Interviewer: What surface does this antibody Fv cover on its target, a hemerythrin from Nautiliaceae?

Designer: Mainly a helix near the C-terminus, together with the N-terminal loop and a loop midway along the chain. All structures and binding outcomes here are computed predictions, not measurements.

Interviewer: The target sequence is: MELNQVAFEPMNEVHNREAEILEKLLQAIEHKEPLEEVYEEFVKDVENHFSFEQELMEKYNFFAKMPHKMEHDKILNELYELRNDLNNYEKMEKYFKEHFIPWLHNHIATMDTVTAGFFNMVGATTN

The starting binder is: VH: EVKLLESGPGLVQPSQTLSLTCTVSGFSLTDYIVSWVRQPPGKGLEWIAAITQNGRSRYNSALKSRLSINRDTSKSQVFLKMNSLQTEDTAIYFCTRIDESMTFDYWGPGTMVTVSS VL: DIQMTQSPPSLSASLGDKVTITCQASQDLLSQVAWYQQKPGKAPRQLIRYASTLMLGTPSRFSGSGSGRDFSFSISNVASEDIASYYCLQSYDLFTFGAGTKLEIK

Predicted starting complex, target first:
């Protein structure tokens, strides 16, 4: 799974790691493997991804940090609710294929692209 | 109401230094990026410089060696200096605000700078 | 540095025509392109952000499309008030304007 690259490379690194873990999860769903371990690995990765971006947005006073965080929180809440459905492979496949993956592509192409441009403009560092 | 207003010398001679001031109102310089864009007569738009909410200066790479952008947040003013002026620097100079979409949402009316001997 | 190649440099159209202006980027910009209108003697006005999203107050006869490297801007039902120069802007990393397109009405 290839994700679009943004202008701030630390974000690309976090996105690429998420894509790798998402591929593992999608393979497990497709082959109807037990999902508990790979799903929690994925949720933890998403939490780290969102914390990384939100901490930088706060540190550098990004004007649109609240709408960005609200989208992140909505996705996390959806992932937390899906913990109740780890044996429902049809629901899991539909959620990721028809909702999460399209959302991720659009979120990177819009909110993350703008945020990455801002981080480069202000000279953001990951320290 | 967001406003930006440029002021400058009008006519300057080659080799001199251009000094421009942008006075802003309706927003704080610590919340928005302010930028300069120029337009030579009959030609297109060229971004030249910006100063960020945290005071970092950014420049068009072709002009960077001649430019300095600074601000006084308490006076709501942004300053642009350009050294070693040439006739090719003749242009309307616009002060602009950069919004959360990283695009120019508000523009001043511009100030004409003519570089002529 | 990111380059933006805008074409054509000028257009002549009749009232009611559809016109299309293109910009090609030197690299993938995703959707981080804006379109500006500048009427003679005035400061530019932003019409479109994110390649295709109309700014508030932009008439629906204006549209934008594209992603990646190739972007288009169109005016349907061209009207006399559309006499202006039009510019694309990339803001993916810093800022680069296209060279502009001057629209004339016959």
């Amino acid at each position: 799974m290839e994700l679009n690259q943004v202008a701030f490379e630390p974000m690309n690194e976090v996105h690429n790691r998420e894509a790798e873990i998402l591929e593992k999860l999608l393979q497990a769903i497709e082959h109807k493997e037990p999902l508990e371990e790979v799903y929690e690995e994925f949720v933890k990765d998403v939490e780290n991804h969102f914390s990384f971006e939100q901490e930088l947005m706060e540190k550098y006073n990004f004007f649109a940090k609240m709408p960005h965080k609200m989208e992140h929180d909505k996705i996390l809440n959806e992932l937390y609710e899906l913990r109740n459905d780890l044996n429902n492979y049809e629901k899991m496949e539909k959620y990721f294929k028809e909702h999460f993956i399209p959302w991720l592509h659009n979120h990177i192409a819009t909110m993350d692209t703008v945020t990455a441009g801002f981080f480069n403009m202000v000279g953001a560092t990951t320290n | 109401e967001v406003k930006l207003l440029e002021s400058g010398p009008g006519l300057v001679q080659p080799s001199q230094t251009l000094s421009l001031t942008c006075t802003v109102s309706g927003f704080s310089l610590t919340d928005y990026i302010v930028s300069w864009v120029r337009q030579p007569p009959g030609k297109g738009l060229e971004w030249i410089a910006a100063i960020t909410q945290n005071g970092r200066s950014r420049y068009n790479s072709a002009l960077k060696s001649r430019l300095s952008i600074n601000r006084d947040t308490s006076k709501s003013q942004v300053f642009l200096k350009m050294n070693s002026l040439q006739t090719e620097d003749t242009a309307i100079y616009f002060c602009t605000r950069i919004d959360e979409s990283m695009t120019f949402d508000y523009w001043g009316p511009g100030t004409m700078v003519t570089v002529s001997s | 540095d990111i380059q933006m190649t805008q074409s054509p440099p000028s257009l002549s159209a009749s009232l009611g025509d559809k016109v299309t202006i293109t910009c090609q980027a030197s690299q993938d910009l995703l959707s981080q392109v804006a379109w500006y209108q500048q009427k003679p003697g005035k400061a530019p006005r932003q019409l479109i952000r994110y390649a295709s999203t109309l700014m508030l107050g932009t008439p629906s006869r204006f549209s934008g499309s594209g992603s990646g490297r190739d972007f288009s801007f169109s005016i349907s039902n061209v009207a006399s008030e559309d006499i202006a120069s039009y510019y694309c802007l990339q803001s993916y990393d810093l800022f680069t304007f296209g060279a502009g397109t001057k629209l004339e009405i016959k």

Numbering is sequential along each chain. Where does the variant with heavy-chain Arg56→Leu and light-chain Leu94→Arg land relative to the start?

Designer: On par, in predicted binding. Leu56 keeps arginine's contact with target Val122 but loses Gly123. Arg94 only grazes target Met121, which leucine rested against, while heavy-chain Ile33 picks up that methionine. The start remains the running best.

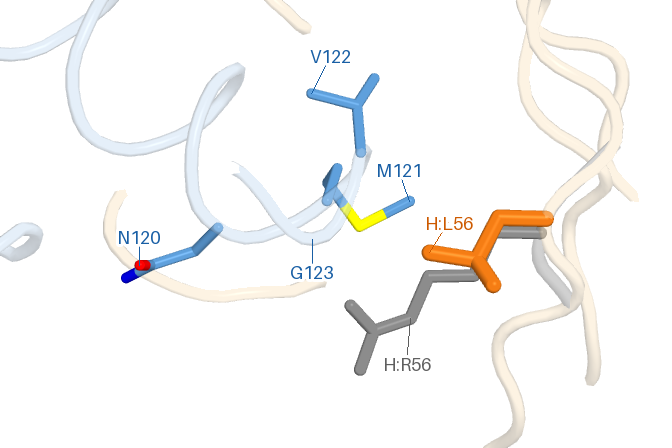
Heavy-chain Arg56→Leu near target Met121, Val122 and Gly123, with the old side chain gray, the new one orange and target residues blue. Throughout, dashed lines are the polar contacts of just the one model drawn; the text follows the consensus of the predictions, so the two can differ.

Interviewer: Does light-chain Asp28→Met push affinity up or down?

Designer: Neither, the prediction suggests. This CDR-L1 position makes no lasting target contact with either side chain.

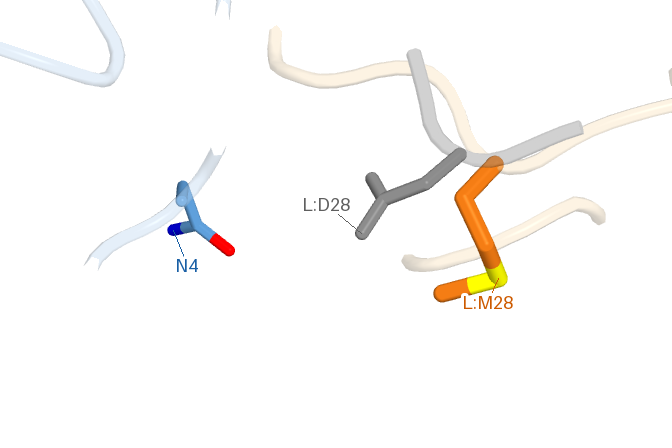
Light-chain Asp28→Met near target Asn4.

Interviewer: Does binding rise after heavy-chain Gln53→Thr?

Designer: No, predicted binding stays flat. Glutamine, in CDR-H2, lies against target Phe118, whereas the shorter threonine only brushes Tyr60, Phe118 and Val122. That packing seems dispensable.

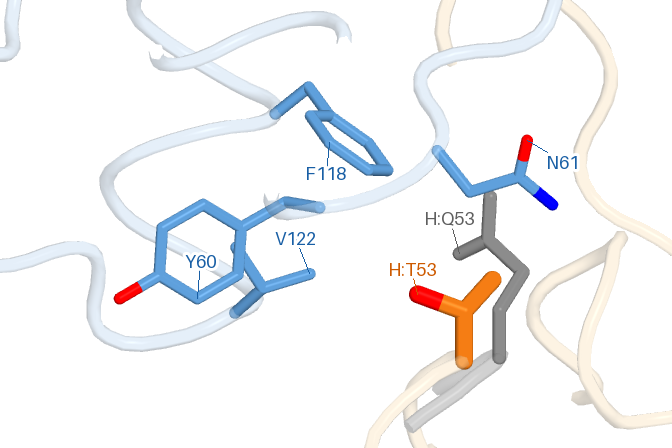
Heavy-chain Gln53→Thr near target Tyr60, Phe118 and Val122.

Interviewer: Is the heavy-chain Arg56→Asn variant predicted to bind more strongly?

Designer: Yes, and it becomes the running best. Asparagine retains target Val122, gives up Gly123 and hydrogen-bonds to the backbone of Met121. Elsewhere, heavy-chain Glu100 loses target Ala64. A compact side chain may suit this helix end better than a long, charged one, though the new bond need not be the cause.

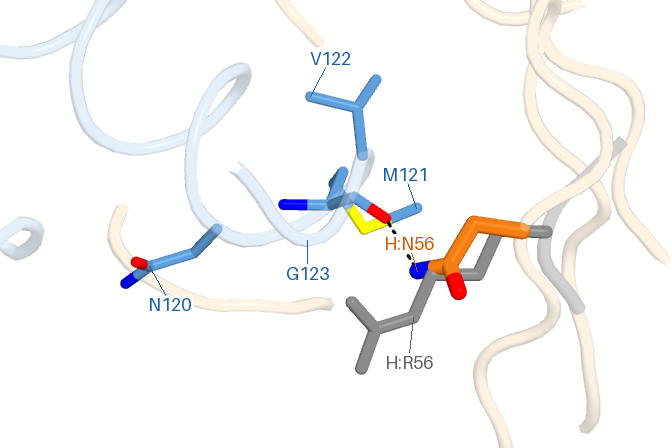
Heavy-chain Arg56→Asn near target Met121, Val122 and Gly123.

Interviewer: Does heavy-chain Tyr32→Phe weaken or strengthen binding?

Designer: Neither; it is predicted to hold steady. Both rings sit against target Phe63 from CDR-H1, so the hydroxyl apparently adds little.

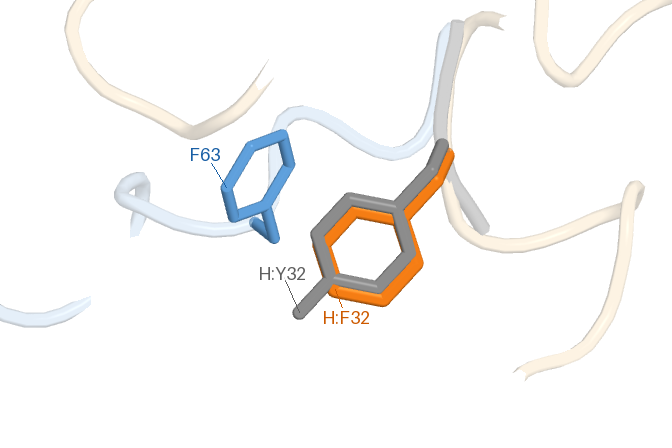
Heavy-chain Tyr32→Phe beside target Phe63.

Interviewer: A colleague thinks heavy-chain Asp99→Phe with light-chain Leu30→Val binds more poorly than the running best. Is that so?

Designer: No, it is predicted to bind more strongly, and both substitutions carry forward. In CDR-H3, aspartate hardly reaches target Phe63, but phenylalanine settles against it. Heavy-chain Met102 joins in, while Tyr32 and Glu100 lose that contact. Val30 keeps target Asn4 and Ala109 but releases Thr113, and light-chain Asp93 loses a hydrogen bond to target Asn120. Replacing a charge with a nonpolar partner for Phe63 plausibly helps, but neither substitution is isolated.

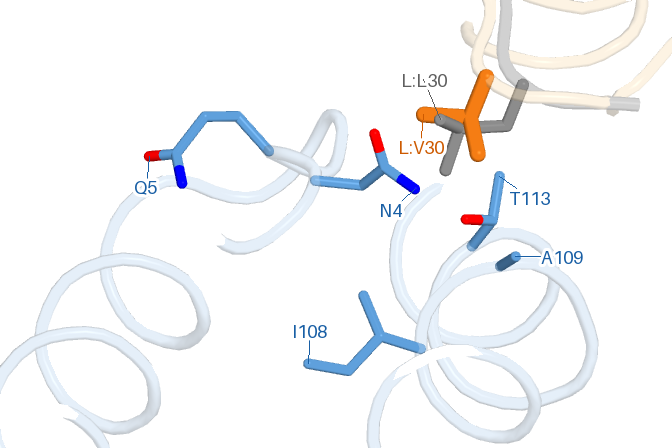
Light-chain Leu30→Val near target Asn4, Ala109 and Thr113.

Interviewer: Where does light-chain Tyr50→Leu land relative to the running best?

Designer: Above it in predicted binding, so it takes over. Tyrosine, in CDR-L2, touches target Thr110 and Val114; leucine touches only Thr110. Meanwhile, light-chain Ser31 gains a hydrogen bond to the backbone of target Ala109. Removing the bulky ring may let the neighboring loop settle against the helix.

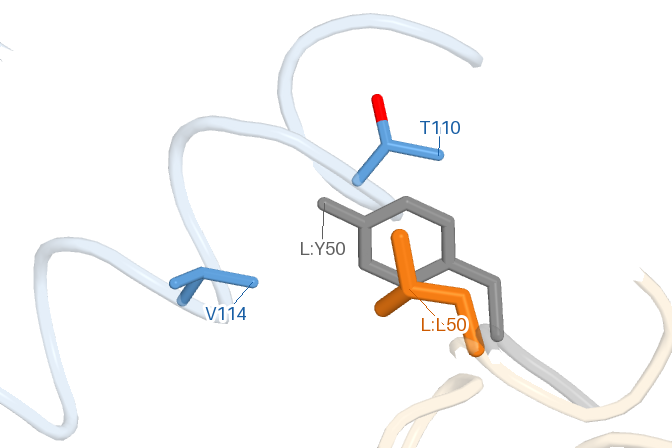
Light-chain Tyr50→Leu beside target Thr110 and Val114.

Interviewer: In your opinion, does heavy-chain Phe99→Leu move affinity up or down?

Designer: Neither direction, as modelled. Leucine also rests on target Phe63, suggesting that a nonpolar side chain suffices without being aromatic. Phe99 stays.

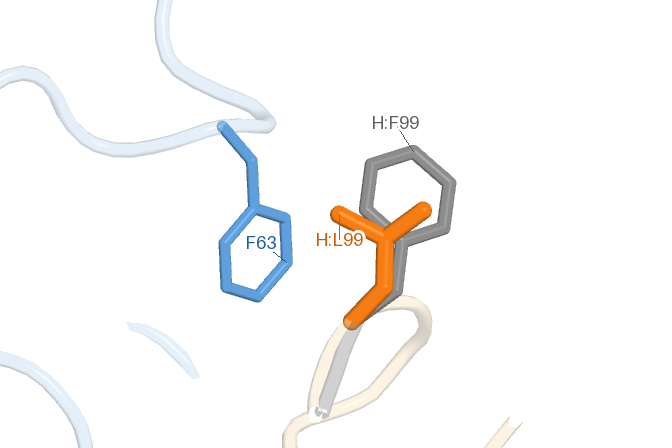
Heavy-chain Phe99→Leu beside target Phe63.

Interviewer: Does binding rise after heavy-chain Phe99→Asp with light-chain Gln32→Glu?

Designer: No, predicted binding falls sharply. Asp99 scarcely meets target Phe63, and heavy-chain Met102 loses it, although Glu100 regains it. Light-chain Glu32 keeps target Thr113 and adds packing and a backbone hydrogen bond at Val114. Both substitutions put negative charge beside nonpolar surface, where shedding water is costly, so either could be responsible.

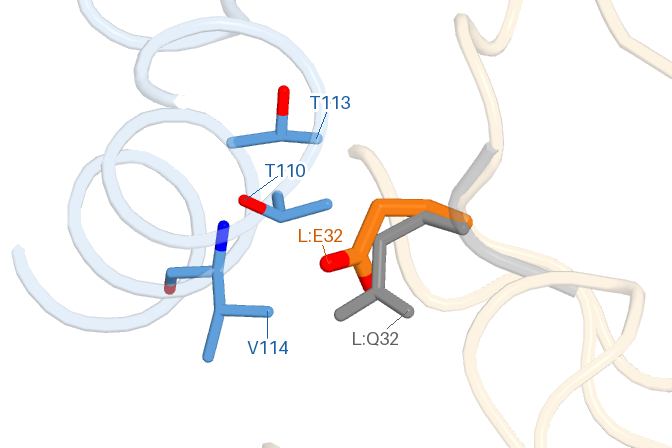
Light-chain Gln32→Glu near target Thr110, Thr113 and Val114.

Interviewer: Is the variant with light-chain Val30→Ile and Met55→Leu predicted to bind more strongly?

Designer: No, it appears comparable. Ile30 adds target Val6 and Thr113 to valine's contacts, but light-chain Tyr92 loses Thr113, so the changes may offset each other. Position 55 has no persistent target contact either way.

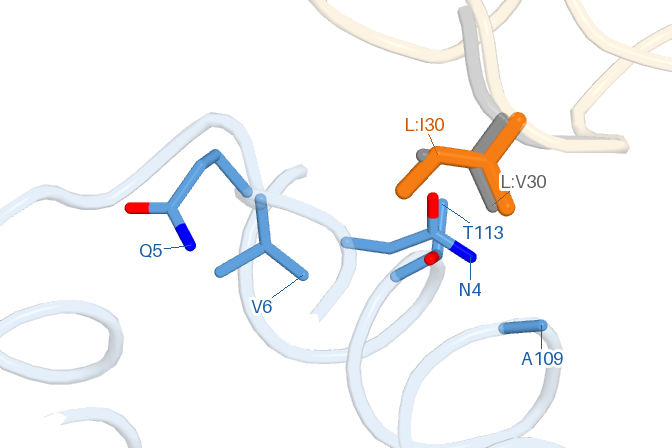
Light-chain Val30→Ile near target Asn4, Val6, Ala109 and Thr113.

Interviewer: Does heavy-chain Asp31→Pro weaken or strengthen binding?

Designer: Neither, according to the prediction. Aspartate hydrogen-bonds to target Asn61, while proline merely skims Asn61 and Phe63. Heavy-chain Thr30 also loses its bond to Asn61 and Asn56 leaves target Val122, though Arg58 gains a bond to the Met121 backbone. The CDR-H1 bonds seem expendable, perhaps because water can replace them.

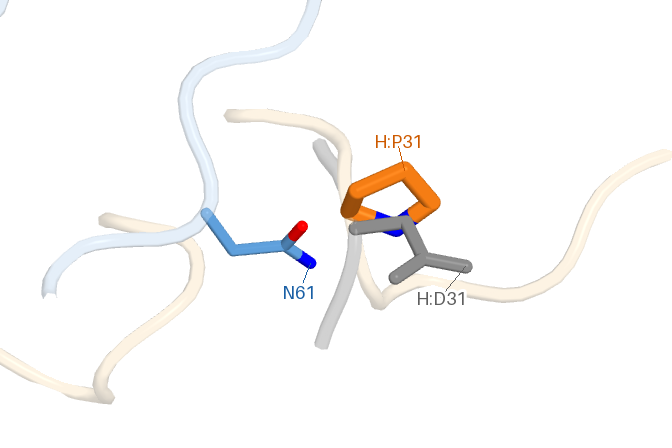
Heavy-chain Asp31→Pro beside target Asn61.

Interviewer: My colleague expects heavy-chain Arg58→Phe to bind more poorly than the running best. Do you agree?

Designer: Yes, it is predicted to bind far more poorly. Arginine lies along target Met121 and hydrogen-bonds to the Asn120 backbone. Phenylalanine contacts Met121 and Val122 but cannot make that bond. Heavy-chain Asn56 replaces Asn54 in bonding to Val122, and heavy-chain Thr30 and Asp31 lose target Asn61. Helix ends expose backbone carbonyls, so arginine's long, positively charged hydrogen-bond donor probably suits this spot.

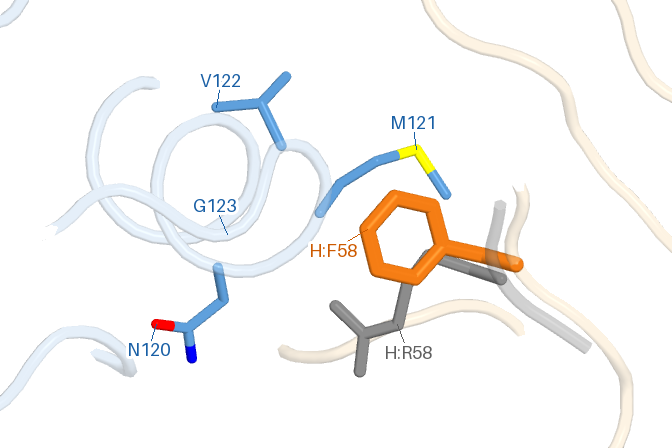
Heavy-chain Arg58→Phe near target Asn120, Met121 and Val122.

Interviewer: Where does heavy-chain Thr30→Asn land?

Designer: Level with the running best in predicted binding. This residue bonds to target Asn61 through its own backbone, which asparagine does equally well.

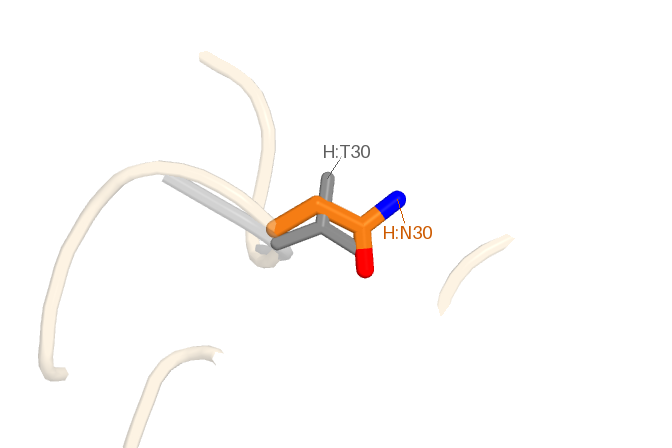
Heavy-chain Thr30→Asn, with no target residue close enough to be drawn.

Interviewer: Do heavy-chain Arg58→Tyr and Phe99→Tyr together push affinity up or down?

Designer: Far down, in the prediction. Tyr99 still meets target Phe63. Tyr58 keeps its packing on target Met121 and bonds to the Met121 and Gly123 backbones instead of Asn120. Heavy-chain Asn56 moves its bond from Met121 to Val122 and loses its packing there, while Thr30 loses target Asn61. Given the result with Phe58, I suspect the missing arginine, but Tyr99 may contribute.

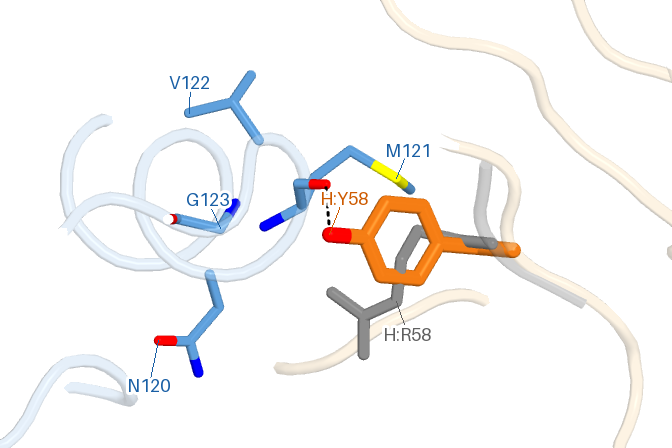
Heavy-chain Arg58→Tyr near target Asn120, Met121 and Gly123.

Interviewer: Does binding rise after heavy-chain Met102→Ser?

Designer: No, it is predicted to fall. From CDR-H3, methionine spans target Phe63, Val114, Phe118 and Met121; serine just grazes Val114. Light-chain Tyr92 and Leu94 lose target Thr113 and Met121, respectively. Heavy-chain Tyr32, Ile33 and Asn54 gain contacts, but these apparently cannot replace a flexible, nonpolar side chain filling the hydrophobic center.

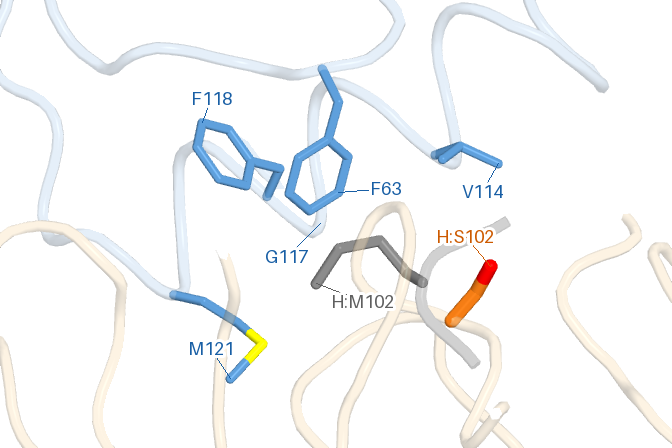
Heavy-chain Met102→Ser near target Phe63, Val114, Phe118 and Met121.

Interviewer: Is heavy-chain Phe99→Asp with light-chain Val30→Tyr predicted to bind more strongly?

Designer: No, it appears to bind much more weakly. Asp99 again largely lets go of target Phe63, which heavy-chain Glu100 picks up. Tyr30 keeps target Asn4 and trades Ala109 for Gln5, bonding to its backbone. Heavy-chain Asn54 and Asn56 also lose their former holds on the helix end, with Asn56 bonding to target Val122 instead. Both variants that restore Asp99 fare badly, which casts suspicion on it, although each carries another substitution.

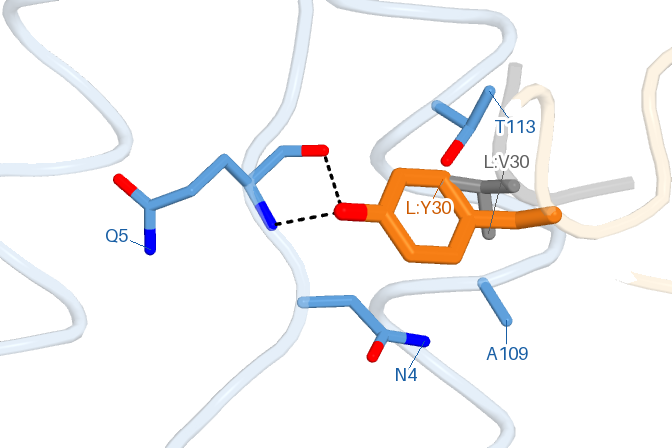
Light-chain Val30→Tyr near target Asn4, Gln5 and Ala109.

Interviewer: Does heavy-chain Asn56→Ala weaken or strengthen binding?

Designer: Neither; predicted binding is steady. Alanine loses the hydrogen bond to target Met121 and only lightly touches Met121 and Val122, while heavy-chain Arg58 takes up a bond to that backbone. Asparagine's earlier gain may therefore owe more to replacing arginine with something small than to its own bond.

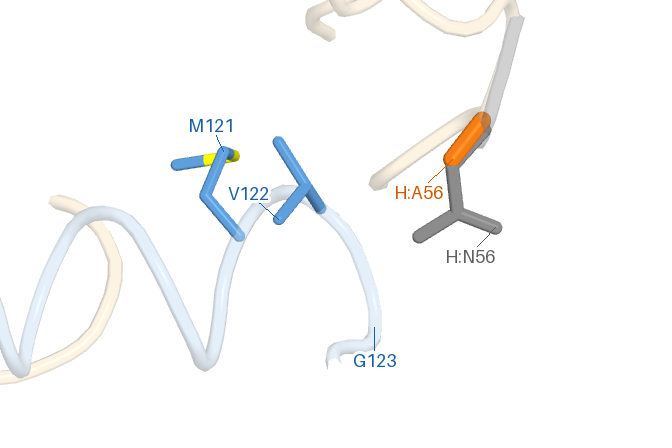
Heavy-chain Asn56→Ala near target Met121 and Val122.

Interviewer: Which design is best overall?

Designer: The one carrying heavy-chain Arg56→Asn and Asp99→Phe with light-chain Leu30→Val and Tyr50→Leu. It is predicted to bind far better than the start, with a confidently modelled interface.

Its sequence is: VH: EVKLLESGPGLVQPSQTLSLTCTVSGFSLTDYIVSWVRQPPGKGLEWIAAITQNGNSRYNSALKSRLSINRDTSKSQVFLKMNSLQTEDTAIYFCTRIFESMTFDYWGPGTMVTVSS VL: DIQMTQSPPSLSASLGDKVTITCQASQDLVSQVAWYQQKPGKAPRQLIRLASTLMLGTPSRFSGSGSGRDFSFSISNVASEDIASYYCLQSYDLFTFGAGTKLEIK

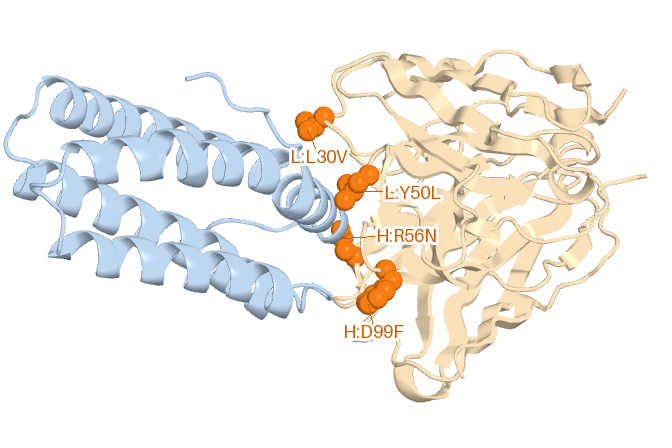
The final complex, with the target pale blue, the binder pale orange and side chains that differ from the start as orange spheres.

Interviewer: What does this target want from a binder?

Designer: The predictions favor nonpolar cover for target Phe63, Val114, Phe118 and Met121, with methionine at heavy-chain 102 and phenylalanine or leucine at 99. At the helix end, they favor heavy-chain Arg58 reaching the target backbone, beside a small residue at 56. On the light chain, they favor leucine over tyrosine at 50 and accept valine or isoleucine at 30. Light-chain Tyr92 bonds to the backbone of target Gln5 through Ala7, though no variant tests its importance.

The predictions argue against an aromatic ring at heavy-chain 58, a small polar residue at 102 and, less conclusively, aspartate at 99.